Client: My target is a 2'-5' RNA ligase family protein: MFSLNVPVPGQVERLAGDLHPALTPFDAVRDRHTLVVKRFDTNLDPDADSLPRLRERLRETLRSVAPFEARIDGIDYFERPTRGDGPVVYLRVESSGLHELHRRLCTEFGTVEGMEGDEYTPHVTLARGGRIDDAAALAEREIEAVRWTVGEVRVWDSRYREDAARIPLR

My starting minibinder is: SRSRFRSAEEAARQERWREAYEKLERRFEAEVAERAQEYRRAGNLVGARQFEAEMQRMFDDYMEGPP

Modelled complex:
């Protein structure tokens, strides 16, 4: 399965590292972080693009997309996911550029009803599994605001947990 | 303990997320089961289980967190 991701900058990775002592009560703590813009159904749809075709379509779709700002502005959680152990604790990402890019990708590649478009929730997952009370307490914590410019996106291969392509923004 | 101080709007949004995830998960599980049946029809029961486990792991990574 492929997704289009924004690179997580070193200052966001450092923020996540600084939070690690508060994350130890959870069952699984992430040590590598991702920020998804759009998910692609390449393994679930026999008509889905191959990697070379997907890359070609992405370069065309992104041709006119300029670099944009993103920021971390808090901690939140998804209380009861349907798959795997909950809660899922994450950093909230605020970016009008991400939402605009996501909507453009939905126009080109399709929209999963109820999950994409208006429901798109840009985030950086930190941990999962454990007590909802611990997640709620963490979500009330004030954290240092972190801002950065998104200057590229990457095609992520979830099968191998690696970047498969890099697409700079103009 | 009091685990919820969320607004009614946020609670409703998370419920919509759960509903959407359930629908996508059912679709994913049905498609994985259909493809795994090819292994089972060939008598490759170990291959079927390995394929299902790999697909489960990949889907969990793919869909982790809110939408």
């Amino acid at each position: 399965m492929f997704s289009l991701n924004v690179p997580v900058p070193g200052q966001v990775e450092r923020l996540a590292g600084d939070l690690h002592p508060a994350l130890t009560p959870f069952d699984a703590v992430r040590d590598r972080h991702t920020l998804v813009v759009k998910r692609f159904d390449t393994n679930l749809d026999p008509d889905a693009d191959s990697l070379p075709r997907l890359r070609e379509r992405l370069r065309e779709t992104l041709r006119s997309v300029a670099p944009f700002e993103a920021r971390i502005d808090g901690i939140d959680y998804f209380e009861r996911p349907t798959r795997g152990d909950g809660p899922v604790v994450y950093l909230r990402v605020e970016s009008s550029g991400l939402h605009e890019l996501h909507r453009r990708l939905c126009t080109e590649f399709g929209t999963v009803e109820g999950m994409e478009g208006d429901e798109y929730t840009p985030h950086v997952t930190l941990a999962r599994g454990g007590r909802i009370d611990d997640a709620a307490a963490l979500a009330e914590r004030e954290i240092e605001a972190v801002r950065w410019t998104v200057g590229e996106v990457r095609v992520w291969d979830s099968r191998y947990r690696e970047d498969a392509a890099r697409i700079p923004l103009r | 303990s009091r685990s919820r101080f969320r607004s009614a709007e946020e609670a409703a949004r998370q419920e919509r997320w759960r509903e959407a995830y359930e629908k996508l998960e059912r679709r994913f599980e049905a498609e994985v089961a259909e493809r795994a049946q090819e292994y089972r029809r060939a008598g490759n029961l170990v291959g079927a289980r390995q394929f299902e486990a790999e697909m489960q792991r990949m889907f969990d990574d793919y869909m982790e967190g809110p939408p």

How does it sit?

Consultant: Every structure and outcome here is a model's prediction, with no laboratory measurement behind it. Two helices and a tail lie across the target's strands and loops. The first helix sets Trp17 and Tyr21 against the target's Phe78, the second gathers Met58, Phe59 and Tyr62 around the target's Met1, and the tail reaches the target's His123.

Client: Arg4, in the first helix, has no steady contact. What's the predicted effect of Arg4 to Met on binding?

Consultant: Neutral. Methionine meets the target's Ile132, apparently too peripheral a contact to matter. The starting design stays.

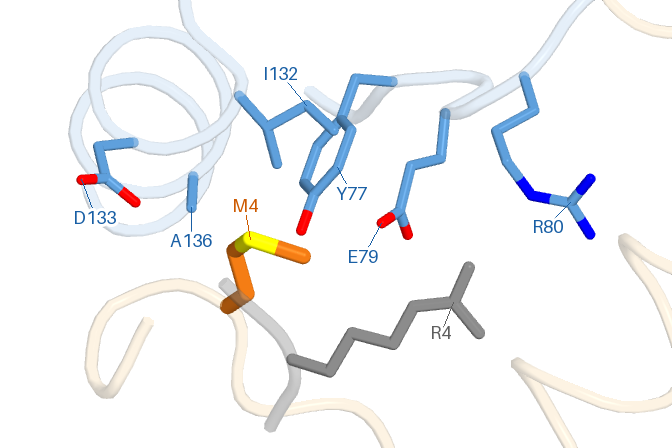
Arg4 to Met near the target's Ile132, with the old side chain gray, the new one orange and target residues blue. These views use one predicted model apiece and draw its polar contacts as dashes; only those that persist from model to model count as bonds in the text.

Client: Gly65, in the tail, only grazes the target's His123, Thr125 and nearby residues. Does the Gly65 to Asp mutant gain or lose predicted affinity?

Consultant: It gains, and becomes the current lead. Aspartate forms a salt bridge with the target's Arg30 and hydrogen bonds with Thr125 and, through its backbone, His123. A carboxylate probably anchors the tail in this polar patch as glycine cannot.

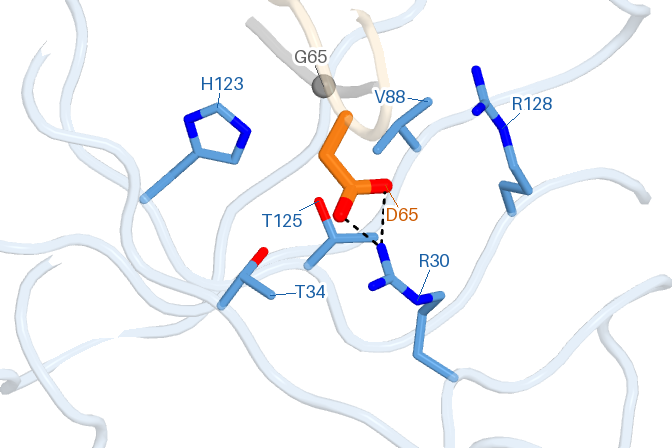
Gly65 to Asp with the target's Arg30, His123 and Thr125.

Client: Phe59 rests against the target's Met1. Would Phe59 to Ala tighten or loosen the modelled grip?

Consultant: Loosen it sharply, leaving no reliable binding arrangement. A methyl group presumably cannot replace the ring's hydrophobic packing.

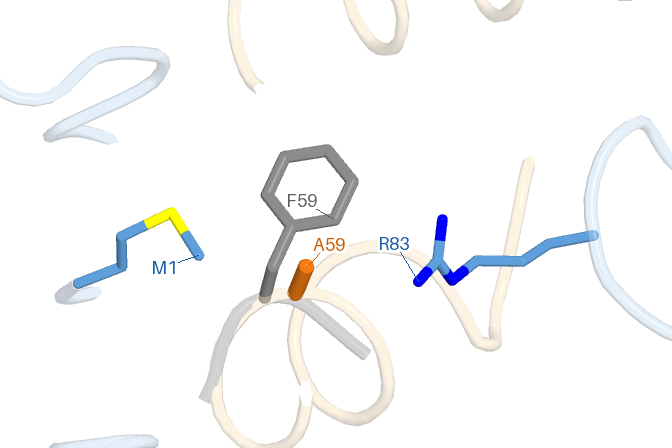
Phe59 to Ala with the target's Met1 and Arg83.

Client: Arg18 lies against the target's Thr82, Leu24 skims its Met115, and Phe59 covers its Met1. Is Arg18 to Ser, Leu24 to Thr and Phe59 to Leu a predicted improvement or regression over the current lead?

Consultant: A large regression. Ser18 bonds to the backbone of the target's Arg80, Thr24 remains marginal, and Leu59 loses the target's Met1. That echoes the alanine mutant, though these substitutions can't be separated.

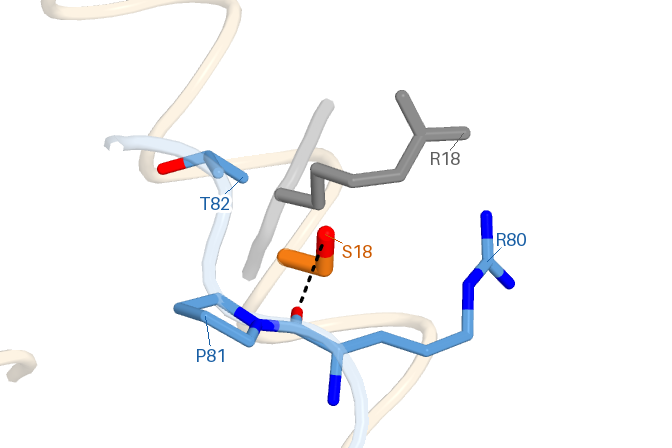
Arg18 to Ser with the target's Arg80, Pro81 and Thr82.

Client: Met63, in the second helix, touches the target's Met115. What's the predicted effect of Met63 to Phe?

Consultant: Negative. The ring keeps that contact and adds the target's Arg39, so the contacts don't explain the decline.

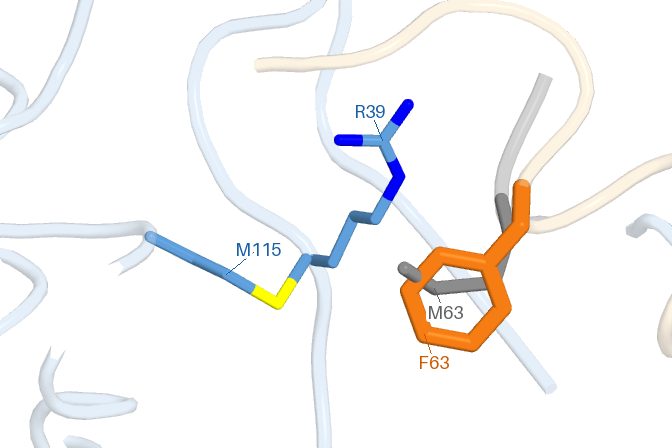
Met63 to Phe with the target's Arg39 and Met115.

Client: Glu31 leans on the target's Leu44, while Asp60 and Asp61 pair with its Arg83 and Arg161. Tell me whether Glu31 to Leu, Asp60 to His and Asp61 to Lys gain or lose computed affinity together.

Consultant: They lose heavily, and no dependable placement emerges. Removing acids and putting lysine beside the target's arginines plausibly turns attraction into repulsion, but no single substitution is isolated.

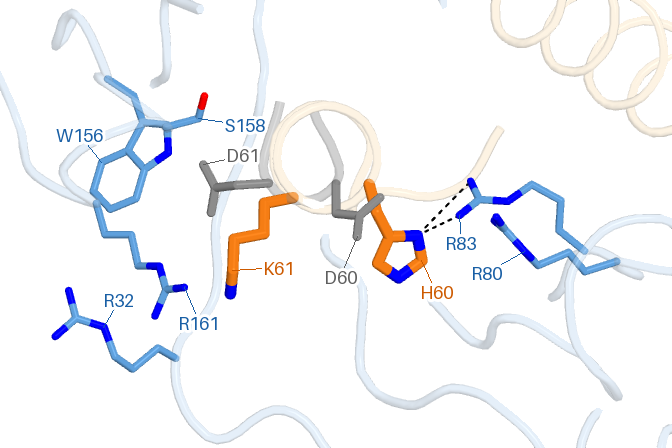
Asp61 to Lys and Asp60 to His with the target's Arg83, Trp156 and Arg161.

Client: Would Glu31 to Gln, at that same contact with the target's Leu44, tighten or loosen the predicted hold?

Consultant: Tighten it, and this mutant becomes the current lead. Glutamine hydrogen bonds to the target's backbone at Thr42 and Leu44 and packs against Asn43 and Leu44. Its amide can donate hydrogen bonds where a carboxylate cannot, which likely suits this loop.

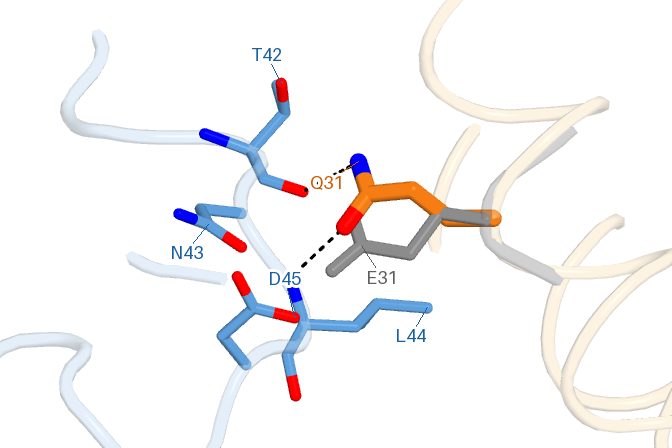
Glu31 to Gln with the target's Thr42, Asn43 and Leu44.

Client: Glu54 brushes the target's Arg159, Met63 meets its Met115, and Pro67 lightly touches its Phe78 and His123. Is Glu54 to Tyr, Met63 to Ile and Pro67 to Gln a modelled improvement or regression?

Consultant: A large regression. Tyr54 packs against the target's Arg159, but Ile63 leaves its Met115, Gln67 drifts toward its Arg30 and Arg128, and Gln31 loses its hydrogen bonds. The binder seems to shift, with no clear culprit.

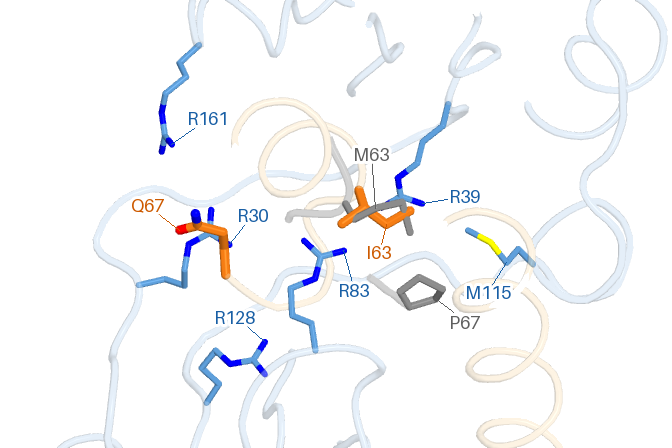
Pro67 to Gln and Met63 to Ile near the target's Arg30, Arg39 and Met115, with the old binder laid onto the new pose.

Client: Leu24 grazes the target's Thr42, Tyr62 nestles among its Met1, Phe2, Arg39 and Phe40, and Asp65 pairs with its Arg30. What effect is predicted for Leu24 to Phe, Tyr62 to Glu and Asp65 to Val?

Consultant: Strongly negative, with no trustworthy arrangement. Losing the aromatic packing or the tail's salt bridge could each contribute.

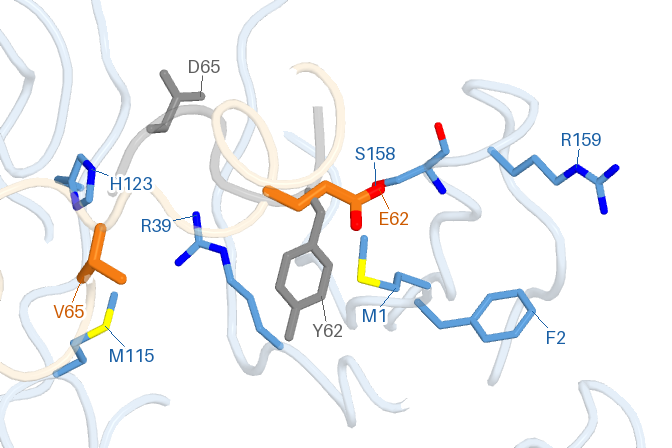
Tyr62 to Glu and Asp65 to Val, laid onto the earlier pose near the target's Met1, Arg39 and His123.

Client: Tyr62 also hydrogen bonds to the backbone of the target's Phe40. Does Tyr62 to His alone gain or lose expected affinity?

Consultant: It loses a great deal, and the placement becomes uncertain. In this lead, the binder may depend on tyrosine's reach and larger ring.

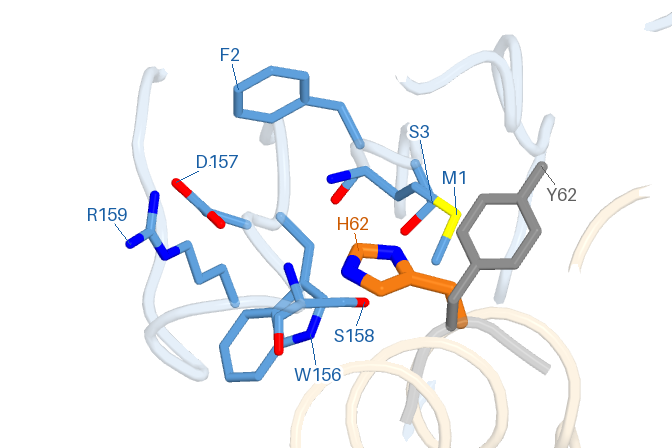
Tyr62 to His, laid onto the earlier pose near the target's Met1, Phe2 and Ser158.

Client: Arg2 skims the target's Glu140, Glu64 pairs with its Arg30 and Arg83, and Pro66 contacts its Thr82 and His123. Would Arg2 to Pro, Glu64 to Ala and Pro66 to Phe tighten or loosen the modelled grip?

Consultant: Tighten it, so all three enter the current lead. Pro2 has no lasting contact, and Ala64's backbone bonds to the target's Arg83 and Arg128. Phe66 packs against the target's Arg39, Thr82 and Met115. That may outweigh the lost salt bridges, but the credit belongs to the set.

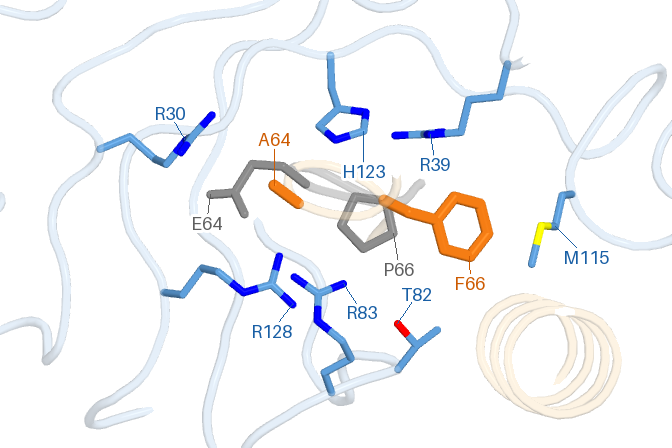
Pro66 to Phe and Glu64 to Ala with the target's Arg39, Thr82, Met115 and Arg128.

Client: Glu10 brushes the target's Phe78, Arg13 bonds to its Thr121, and Ala64 has those backbone contacts. Is Glu10 to Lys, Arg13 to Gln and Ala64 to Leu a predicted improvement or regression?

Consultant: Neither; it performs on par, and the current lead stays. Lys10 pairs with the target's Asp76, Gln13 bonds to its Glu119 and Thr121, and Leu64 meets its Arg30. Losses elsewhere, including Tyr62's packing against the target's Phe2, may offset these.

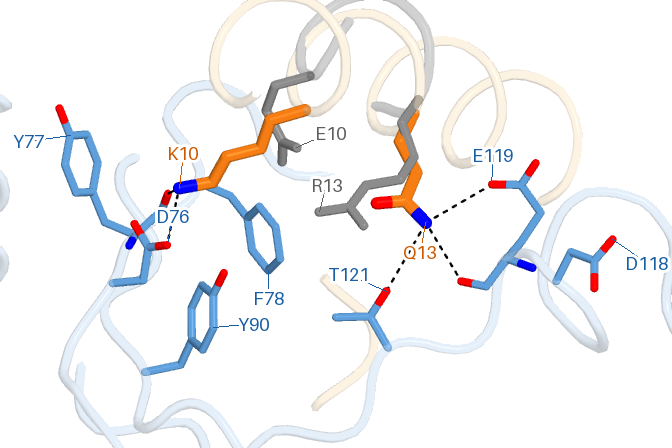
Arg13 to Gln and Glu10 to Lys with the target's Asp76, Glu119 and Thr121.

Client: Arg13 bonds to the target's Thr121, Asp61 to its Trp156, Ser158 and Arg161, and Pro67 now rests on its Phe78 and His123. What's the computed effect of Arg13 to Glu, Asp61 to Glu and Pro67 to Ile?

Consultant: Strongly negative. Glu13 sits near the target's like-charged Glu119, Glu61 drops the bond to its Ser158, and Ile67 keeps the packing but loses a backbone bond to its Thr82. Repulsion is one plausible cause among these.

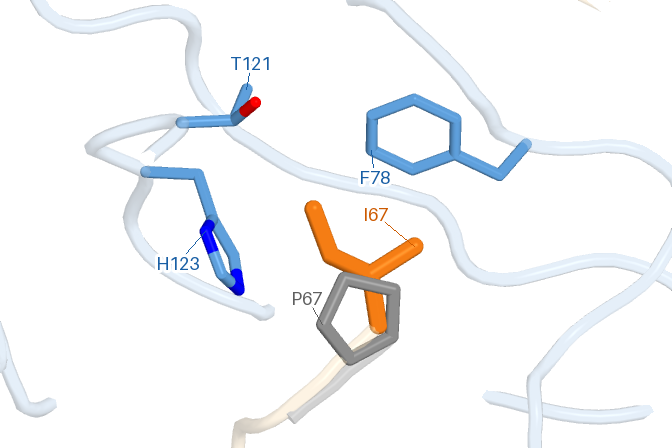
Pro67 to Ile with the target's Phe78, Thr121 and His123.

Client: Arg57's backbone bonds to the target's Arg161, Tyr62 sits by its Met1, and Met63 touches its Met115. Do Arg57 to Glu, Tyr62 to His and Met63 to Phe gain or lose predicted affinity?

Consultant: Neither; it's about unchanged, and they aren't kept. Glu57 hardly reaches the target's Arg161, His62 still packs against its Met1, Phe2 and Arg39, and Phe63 adds its Arg39 and Thr42. The last two each hurt alone in earlier leads, so context matters. Perhaps the revised tail compensates, or the substitutions complement each other.

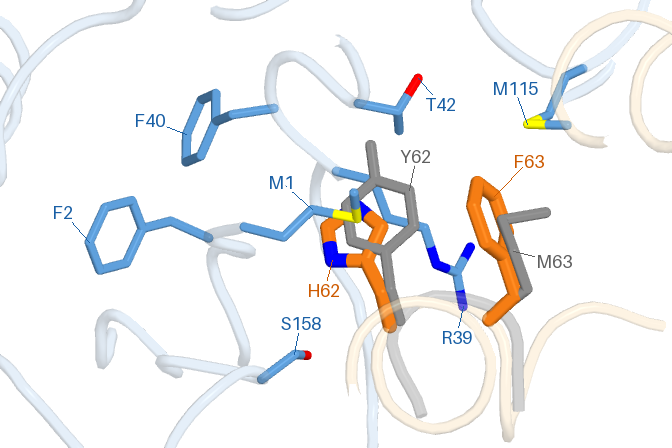
Tyr62 to His and Met63 to Phe with the target's Met1, Arg39, Thr42 and Met115.

Client: Arg18 still lies against the target's Thr82. Would Arg18 to Ala tighten or loosen the modelled hold?

Consultant: Neither, likely, so arginine stays. Alanine scarcely reaches that threonine, suggesting the contact contributes little.

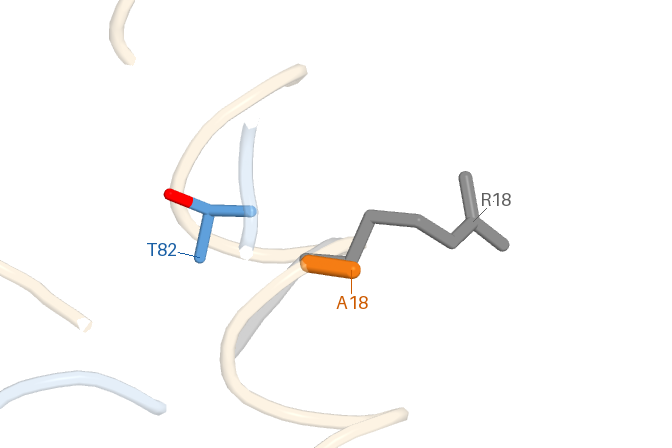
Arg18 to Ala with the target's Thr82.

Client: Arg57 holds the target's Arg161 through its backbone. Is Arg57 to Tyr a predicted improvement or regression?

Consultant: It's level with the current lead, which stays. Tyrosine keeps the bond and adds packing against that arginine, but this side chain seems to matter little.

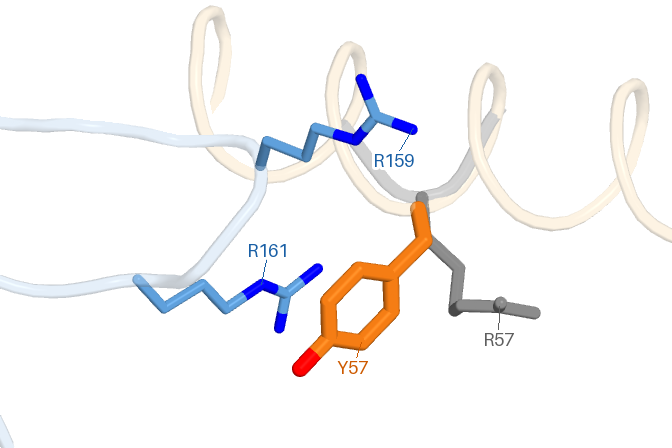
Arg57 to Tyr with the target's Arg159 and Arg161.

Client: Leu24 now packs against the target's Thr42 and Met115. What's the predicted effect of Leu24 to Trp?

Consultant: Negative. Tryptophan reaches the target's Asp41, Val112 and Met115, but Gln31 loses its bonds to the neighboring loop. The bulky ring probably pushes that loop and the helix apart.

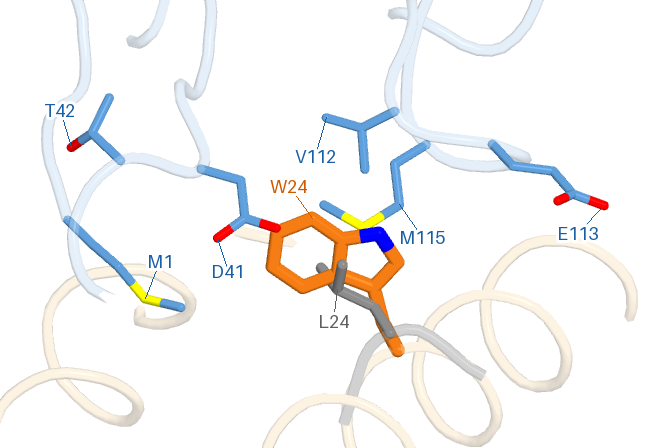
Leu24 to Trp with the target's Asp41, Thr42, Val112 and Met115.

Client: Which design comes out best overall?

Consultant: The one carrying Arg2 to Pro, Glu31 to Gln, Glu64 to Ala, Gly65 to Asp and Pro66 to Phe. It has a confidently modelled interface and is predicted to bind far better than the start: SPSRFRSAEEAARQERWREAYEKLERRFEAQVAERAQEYRRAGNLVGARQFEAEMQRMFDDYMADFP

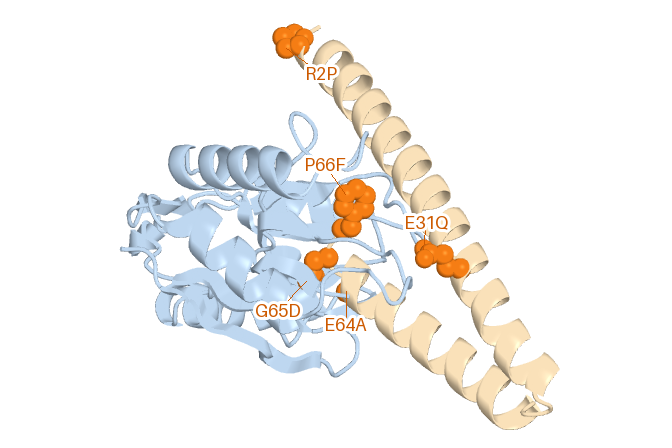
The final complex, with the target pale blue, the binder pale orange and side chains differing from the start as orange spheres.

Client: So what does this target want from a binder?

Consultant: The predictions favor aromatic packing around the target's Met1, from Phe59 and Tyr62, although histidine at 62 is tolerated in one combination. They favor an amide at 31 for the target's Thr42 to Leu44 backbone, and a small acid at 65 for its Arg30. Asp61 by the target's Arg161 and Phe66 by its Met115 also look suitable, though neither is tested alone. Trp17 and Phe28 supply further packing but are never varied, while positions 4, 18 and 57 appear forgiving.

They argue against shrinking Phe59, crowding position 24, or swapping Met63 by itself for phenylalanine. Less certainly, they disfavor a positive charge at 61, an acid at 13 and replacing Pro67. Extra contacts alone are a poor guide, since several mutants add them with no predicted benefit.